# Fitting a minibinder to a mixed hydrophobic and charged surface

A site that mixes exposed hydrophobic groups with charges of both signs poses a chemical problem: a binder must cover the oily surface while giving partners to the polar groups it shields from water. The target here, a putative restriction endonuclease domain-containing protein from the Terrabacteria group, presents such a site. All structures and binding outcomes below are computed predictions, and none is measured by experiment.

Target sequence: MILQTQNQMTLEEFLNLPPGEGDTTYELVDGKIFPKMSPKFHHSKLTRTFIKIIEEWSQERGEVCPEWSIKLTRQKRDWVPTPDLLYISHGRLPANWDENTACPVPPDLVIEIISPGQTFGQMIAKAKDYLNAGVSRVWVVDSQARSITVFYPDAAPQTYMGDELLVDSIFLGLEFPAETVFQMAKIPKL

Starting binder, 64 residues: NDEEDLRDIREVAEQFAPLAERVAETGDPDITAEINFGDEDGVDFTLAELLSILSFLVRRYLNR

Folding the sequences together gives this model.
Amino acid sequence: MILQTQNQMTLEEFLNLPPGEGDTTYELVDGKIFPKMSPKFHHSKLTRTFIKIIEEWSQERGEVCPEWSIKLTRQKRDWVPTPDLLYISHGRLPANWDENTACPVPPDLVIEIISPGQTFGQMIAKAKDYLNAGVSRVWVVDSQARSITVFYPDAAPQTYMGDELLVDSIFLGLEFPAETVFQMAKIPKL
Amino acid sequence: NDEEDLRDIREVAEQFAPLAERVAETGDPDITAEINFGDEDGVDFTLAELLSILSFLVRRYLNR
Repeated sequence: MILQTQNQMTLEEFLNLPPGEGDTTYELVDGKIFPKMSPKFHHSKLTRTFIKIIEEWSQERGEVCPEWSIKLTRQKRDWVPTPDLLYISHGRLPANWDENTACPVPPDLVIEIISPGQTFGQMIAKAKDYLNAGVSRVWVVDSQARSITVFYPDAAPQTYMGDELLVDSIFLGLEFPAETVFQMAKIPKL
Repeated sequence: NDEEDLRDIREVAEQFAPLAERVAETGDPDITAEINFGDEDGVDFTLAELLSILSFLVRRYLNR
């Protein structure tokens, strides 16, 4: 579901909005705001699982943050998405950063977990937008397919399922079978 | 679900063959085709990217 205002909203106006009505979080796209749907049970368990995996690997090398908005650009216009999870290294965001606002630079990793009502095609398009904005990797997670698709800025995407081992040259030492994520999250097979 | 999967497969497949022909004619593997997944803006993909996406969409559909 997409709710649009008829008024164009500047980046500054968006960042200074009061808390959303009820539980609704918004994203800014081309001067318009769109609601982000609340996560359901499988989505929440996957988010928690990825936090555990990435925190254990990253230790003090960066930050892993759920539901943190990012100030980006899409087609030369302001874009403020809120990914399910991001990882940002201290090479991109200094460890002493302490401003309570949206993430000021593109992170190293964005993770998007497909929710009911979203299509894989929509997530592919969003992944390309993140990469064009300077994000180094996007993971699109599909609990129905039990898959993780990794999008790269300079290579074709790769899909990991089952016992296939997810590894990446920019995340040295981070490796796990794709299926492990869904088992740790206790998401039943069909 | 099934209808959404088939729609996505169709969208990618419709662009795959024309792009493959253009690659064959030009010899340039980095040319792109625009895919519109029902959004206002299309996204550009190379032939290698389309192949990877199509392969995944088909596997997802067949293993549902």

A target helix supplies Phe120, Ile124 and Lys128, while nearby strands and loops add Arg74, Asp142, Ser147 and Pro157. Residues numbered above 64 always belong to the target here, and the rest to the binder. Each round makes replacements in the template, the best design so far, and is judged against it. Only a better-ranking variant becomes the new template.

## 1. Positions 12 and 56

With alanine in place of Val12 and glutamine in place of Phe56, the design ranks better, and both carry forward. Gln56, in the binder's second helix, keeps the old ring's contacts with target Phe120 and Thr159, leaves Ala145, and hydrogen-bonds to Ser147. An amide plausibly suits this partly polar spot, but Ala12 may also contribute despite having no steady target contact.

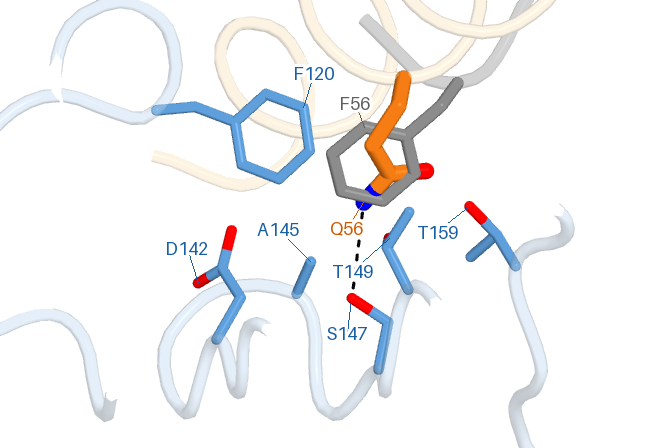
Glutamine (orange) in place of Phe56 (gray), with target residues including Phe120, Ser147 and Thr159 in blue. In every panel, a dashed line is a polar contact in that particular model; a bond that most other predictions lack is treated as absent in the text.

## 2. Positions 40 and 52

Isoleucine in place of Glu40, with glycine in place of Ser52, ranks worse. Loop position 40 gains contact with target Gln122 and Ala125, but Gly52 gives up serine's hydrogen bond to the Pro157 backbone, and binder Glu49 leaves Ala156 and Pro157. These losses, or glycine's flexibility within a helix, may outweigh the gain.

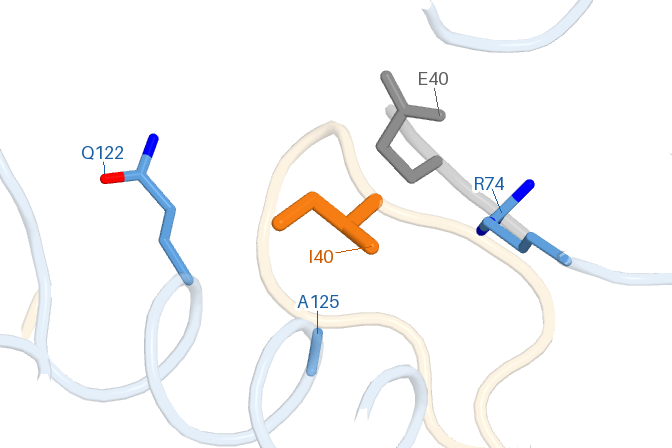
Isoleucine in place of Glu40, near target Arg74, Gln122 and Ala125.

## 3. Positions 44 and 56

This round puts glutamate in place of Asp44 and histidine in place of Gln56, and it ranks worse. Strand position 44 bonds to target Lys128 through its backbone either way. His56 still touches Phe120, but loses Thr159 and hydrogen-bonds to Asp142 instead of Ser147, possibly a poor exchange.

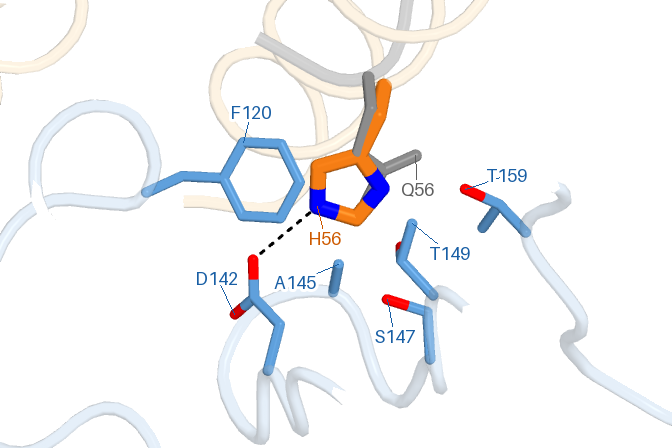
Histidine in place of Gln56, with target Phe120, Asp142 and Ser147.

## 4. Positions 4 and 55

Alanine in place of Glu4 and proline in place of Ser55 together rank better and enter the template. Glu4, in the first helix, rests against target Thr119, which alanine only grazes. Neither residue at 55 has a steady target contact. Binder Arg60 gains a hydrogen bond to the Gln118 backbone, while Gln56 leaves Thr159. Proline usually strains a helix, and these contacts do not clearly explain the improvement.

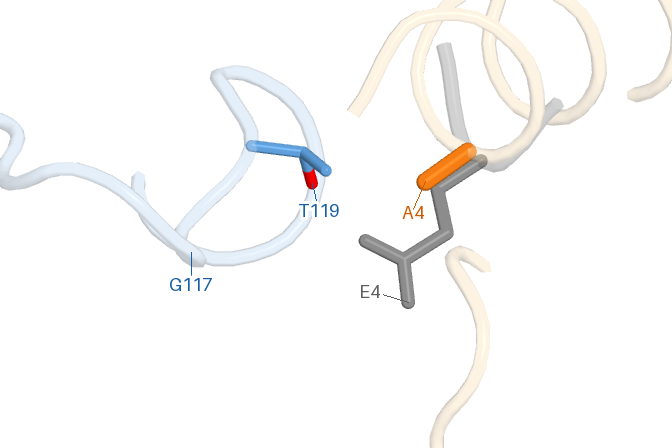
Alanine in place of Glu4, beside target Gly117 and Thr119.

## 5. Position 48

Aspartate in place of Ala48 ranks about the same, so the template stands. Both side chains merely brush target Ala156, suggesting that this position on the second helix is exposed enough to tolerate a charge.

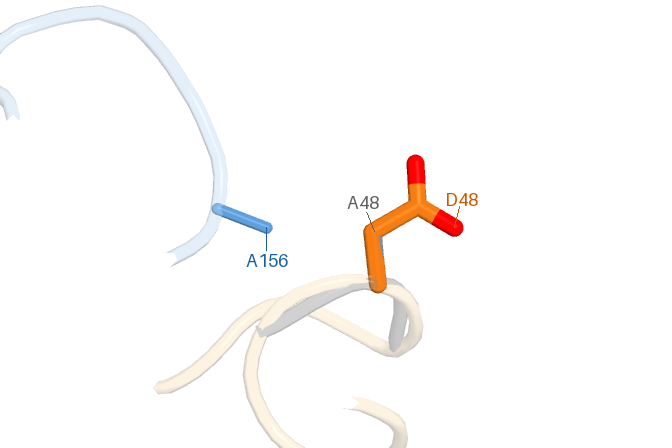
Aspartate in place of Ala48, near target Ala156.

## 6. Positions 52 and 56

Given phenylalanine in place of Ser52 and tyrosine in place of Gln56, the binder ranks far worse. Phe52 lies against target Pro157 and Gln158 but cannot make serine's hydrogen bond. Tyr56 keeps the bond to Ser147 and adds one to Asp142, while binder Arg60 loses Ile114 and Gln118. The two large rings may crowd this face of the helix.

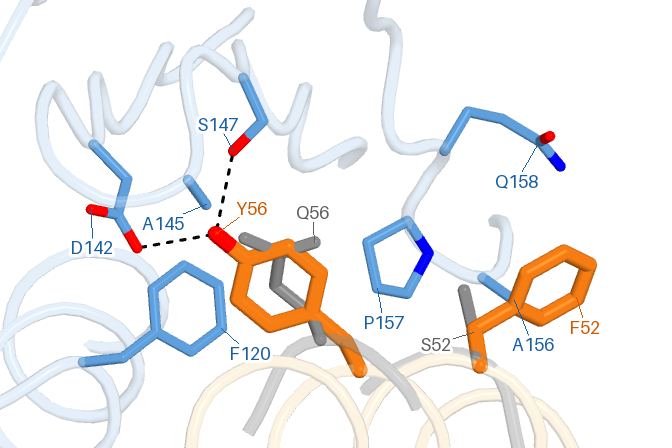
Tyrosine in place of Gln56 and phenylalanine in place of Ser52, with target Asp142, Ser147 and Pro157.

## 7. Positions 41, 52 and 56

The replacements are tyrosine in place of Asp41, phenylalanine in place of Ser52 and serine in place of Gln56, and the result ranks far worse. Tyr41 touches target Arg74 but forfeits the loop's salt bridge to it and the hydrogen bond to Gln75. Phe52 again lacks the bond to Pro157, and Ser56 bonds to Thr159 instead of Ser147. Any of these lost polar pairings could matter.

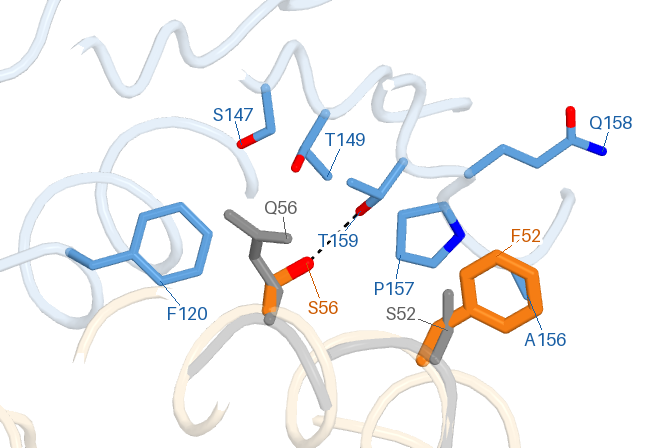
Serine in place of Gln56 and phenylalanine in place of Ser52, with target Ser147, Pro157 and Thr159.

## 8. Positions 45 and 57

Arginine in place of Phe45, paired with proline in place of Leu57, ranks far worse, and no reliable bound arrangement emerges. In the template, Phe45 covers target Ile124 and Lys128 from the second strand, and Leu57 meets Phe120. A positive charge beside Lys128 and a proline in the contacting helix are both plausible causes.

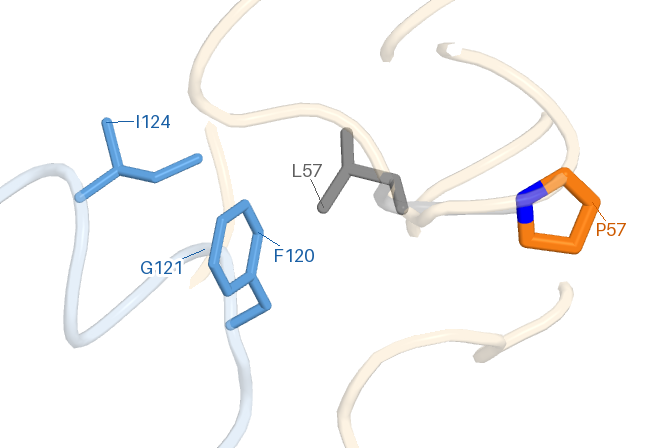
Proline in place of Leu57, overlaid on the template's pose near target Phe120, Gly121 and Ile124.

## 9. Positions 43 and 59

With tryptophan in place of Val43 and alanine in place of Arg59, the ranking is far worse. Trp43 retains valine's contacts with target Ala125 and Lys128 and adds Ile124, while Ala59 scarcely reaches Met161, on which arginine rests. Excess bulk on the strand or lost contact from the helix could be responsible.

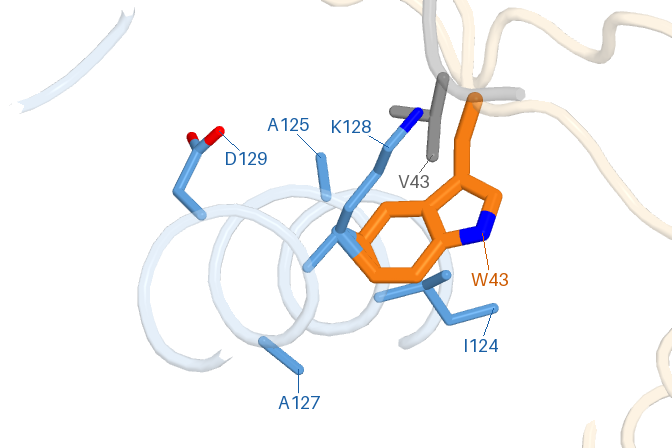
Tryptophan in place of Val43, beside target Ile124, Ala125 and Lys128.

## 10. Positions 37, 45 and 57

A variant with isoleucine in place of Phe37, glutamine in place of Phe45 and tyrosine in place of Leu57 ranks far worse. Its placement on the target is uncertain. The original residues cover target Phe120, Gly121, Ile124 and Lys128, so changing their shape and polarity together probably disrupts the hydrophobic center of the interface.

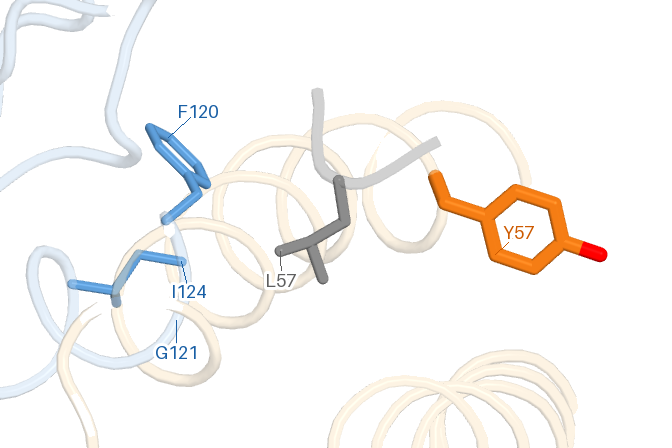
Tyrosine in place of Leu57, superimposed on the template's pose near target Phe120, Gly121 and Ile124.

## 11. Position 8

Histidine in place of Asp8 ranks far worse. From the first helix, aspartate hydrogen-bonds to target Thr119 and the Gly121 backbone, whereas histidine only leans on Thr119. This lone replacement isolates the position's importance. A small carboxylate likely suits the start of the target helix, where backbone NH groups lack partners.

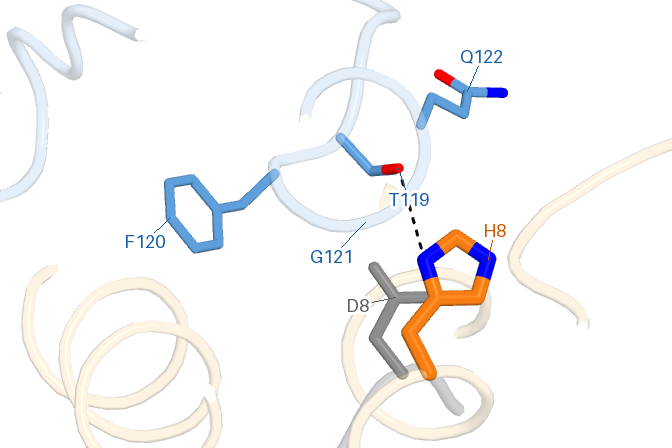
Histidine in place of Asp8, with target Thr119, Phe120 and Gly121.

## 12. Position 63

Alanine in place of Asn63 ranks better and joins the template. Asparagine touches target Gln144 and Ala145, and alanine keeps only Gln144, so the contacts do not explain the gain. Alanine's greater preference for helices may steady the end of the second helix.

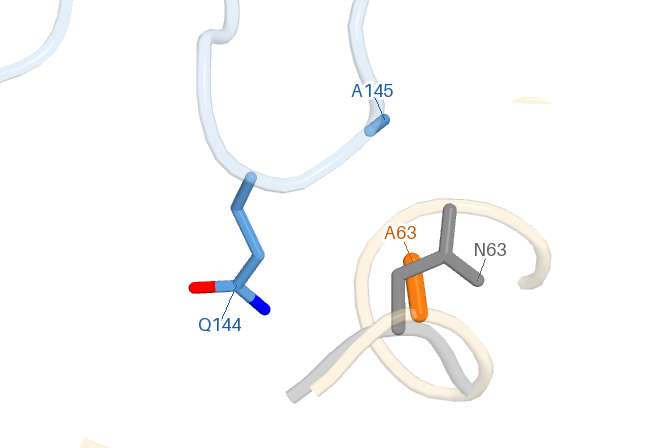
Alanine in place of Asn63, beside target Gln144 and Ala145.

## 13. Positions 12 and 49

Putting valine in place of Ala12 and aspartate in place of Glu49 makes the design rank worse. The shorter acid preserves the salt bridge to target Lys128 but no longer reaches Ala156 or Pro157. Val12 reverses a replacement from round 1 and has no steady target contact, so any cost it brings may arise within the binder's fold.

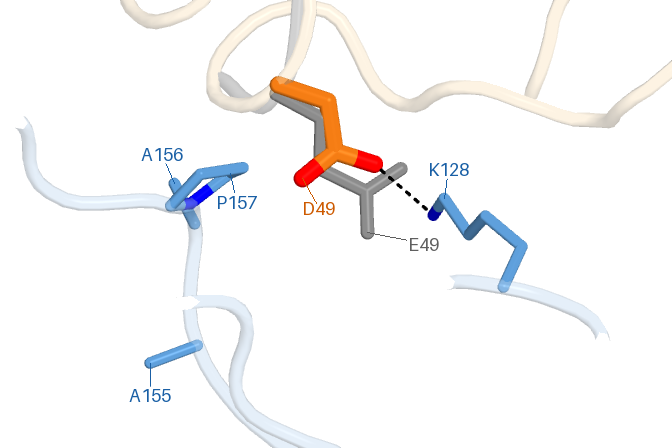
Aspartate in place of Glu49, with target Lys128, Ala156 and Pro157.

## 14. Positions 49, 57 and 63

Valine in place of Glu49, valine in place of Leu57 and threonine in place of Ala63 together rank far worse, yielding no trustworthy complex. Val49 cannot form the salt bridge to target Lys128, and Val57 has less reach toward Phe120. All three new side chains also branch near the backbone, which may destabilize the second helix.

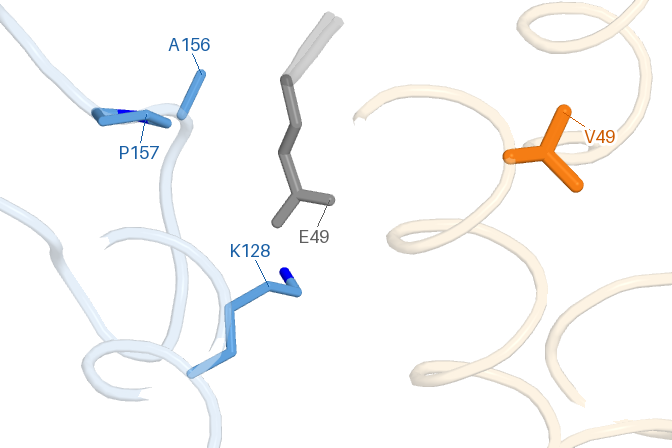
Valine in place of Glu49, overlaid on the template's pose near target Lys128, Ala156 and Pro157.

## 15. Positions 16, 45 and 49

With leucine in place of Phe16, leucine in place of Phe45 and aspartate in place of Glu49, the design ranks better, and all three carry forward. Leu45 keeps target Ile124 but leaves Lys128, as does the backbone of binder Asp44. Asp49 holds the Lys128 salt bridge while losing Ala156 and Pro157. Position 16 stays off the interface, and binder Ile53 gains contact with Phe120, perhaps through repacking. Asp49 also appears in round 13, so the accompanying replacements seem to decide the outcome.

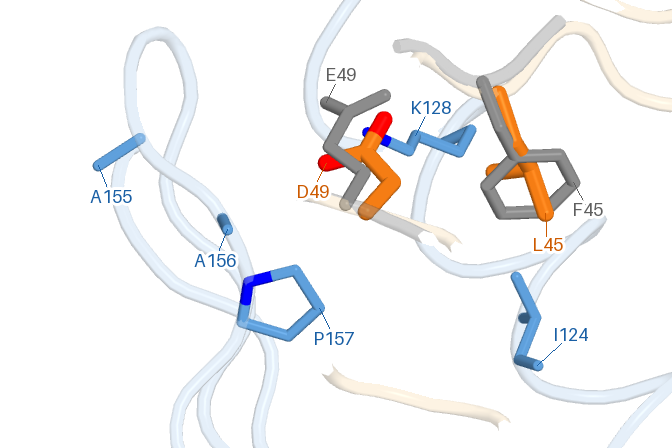
Aspartate in place of Glu49 and leucine in place of Phe45, with target Ile124, Lys128 and Pro157.

## 16. Positions 18, 34 and 64

This round, with glutamate in place of Pro18, proline in place of Glu34 and glutamine in place of Arg64, ranks worse. Gln64 settles against target Gln144, which arginine only skims, but binder Ile53 loses Phe120. Positions 18 and 34 make no steady target contact before or after, though proline could disturb the first strand.

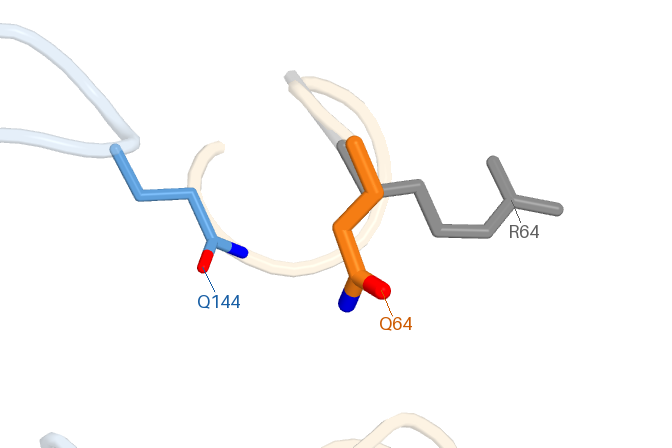
Glutamine in place of Arg64, beside target Gln144.

## 17. Positions 33 and 64

Valine in place of Ala33 and glutamine in place of Arg64 leave the ranking essentially unchanged, and neither is kept. Strand position 33 remains off the interface. Gln64 again meets target Gln144, while binder Leu45 loses Ile124. The result suggests that round 16 suffers mainly from its replacements at 18 or 34.

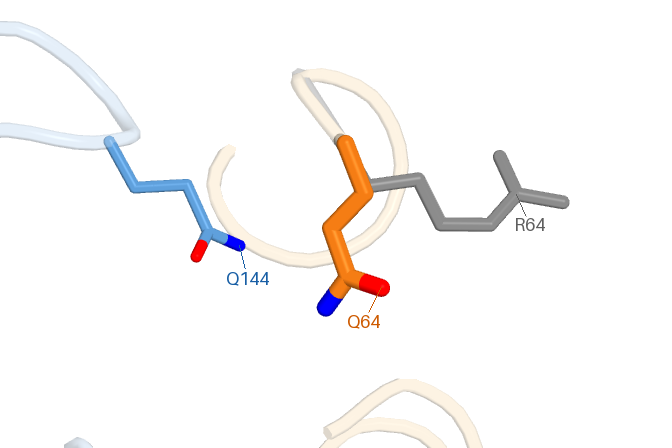
Glutamine in place of Arg64, with target Gln144.

## What this target wants from a binder

The best design overall comes from round 15. It ranks far better than the start and has a confidently predicted interface. It carries the replacements Ala4, Ala12, Leu16, Leu45, Asp49, Pro55, Gln56 and Ala63.

Final binder: NDEADLRDIREAAEQLAPLAERVAETGDPDITAEINFGDEDGVDLTLADLLSILPQLVRRYLAR

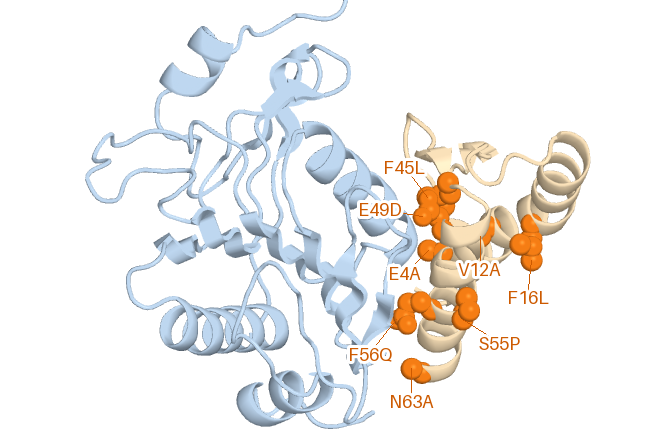
The final complex, with the target pale blue, the binder pale orange and side chains that differ from the start as orange spheres.

The predictions favor a hydrophobic cover over the target helix around Phe120, Ile124 and Ala125, supplied by binder Phe37, Val43, Leu45, Ile53 and Leu57. Around it they favor matched polar groups: Asp8 at target Thr119 and Gly121, Asp41 at Arg74, an acid of either length at 49 facing Lys128, Ser52 at the Pro157 backbone, and Gln56 at Ser147. Binder Arg59 rests on Met161, and Arg60, never replaced, pairs with Asp142. The preferences for Asp8 and for alanine at 63 are the clearest, since most others are inferred from combined replacements.

The predictions disfavor variants with aromatic rings at 8, 43 or 52, polar side chains at 45, no acid at 41 or 49, or substitutes for Leu57. Added bulk and extra contact do not reliably improve predicted binding, and the favored designs keep the hydrophobic cover and the polar pairings around it.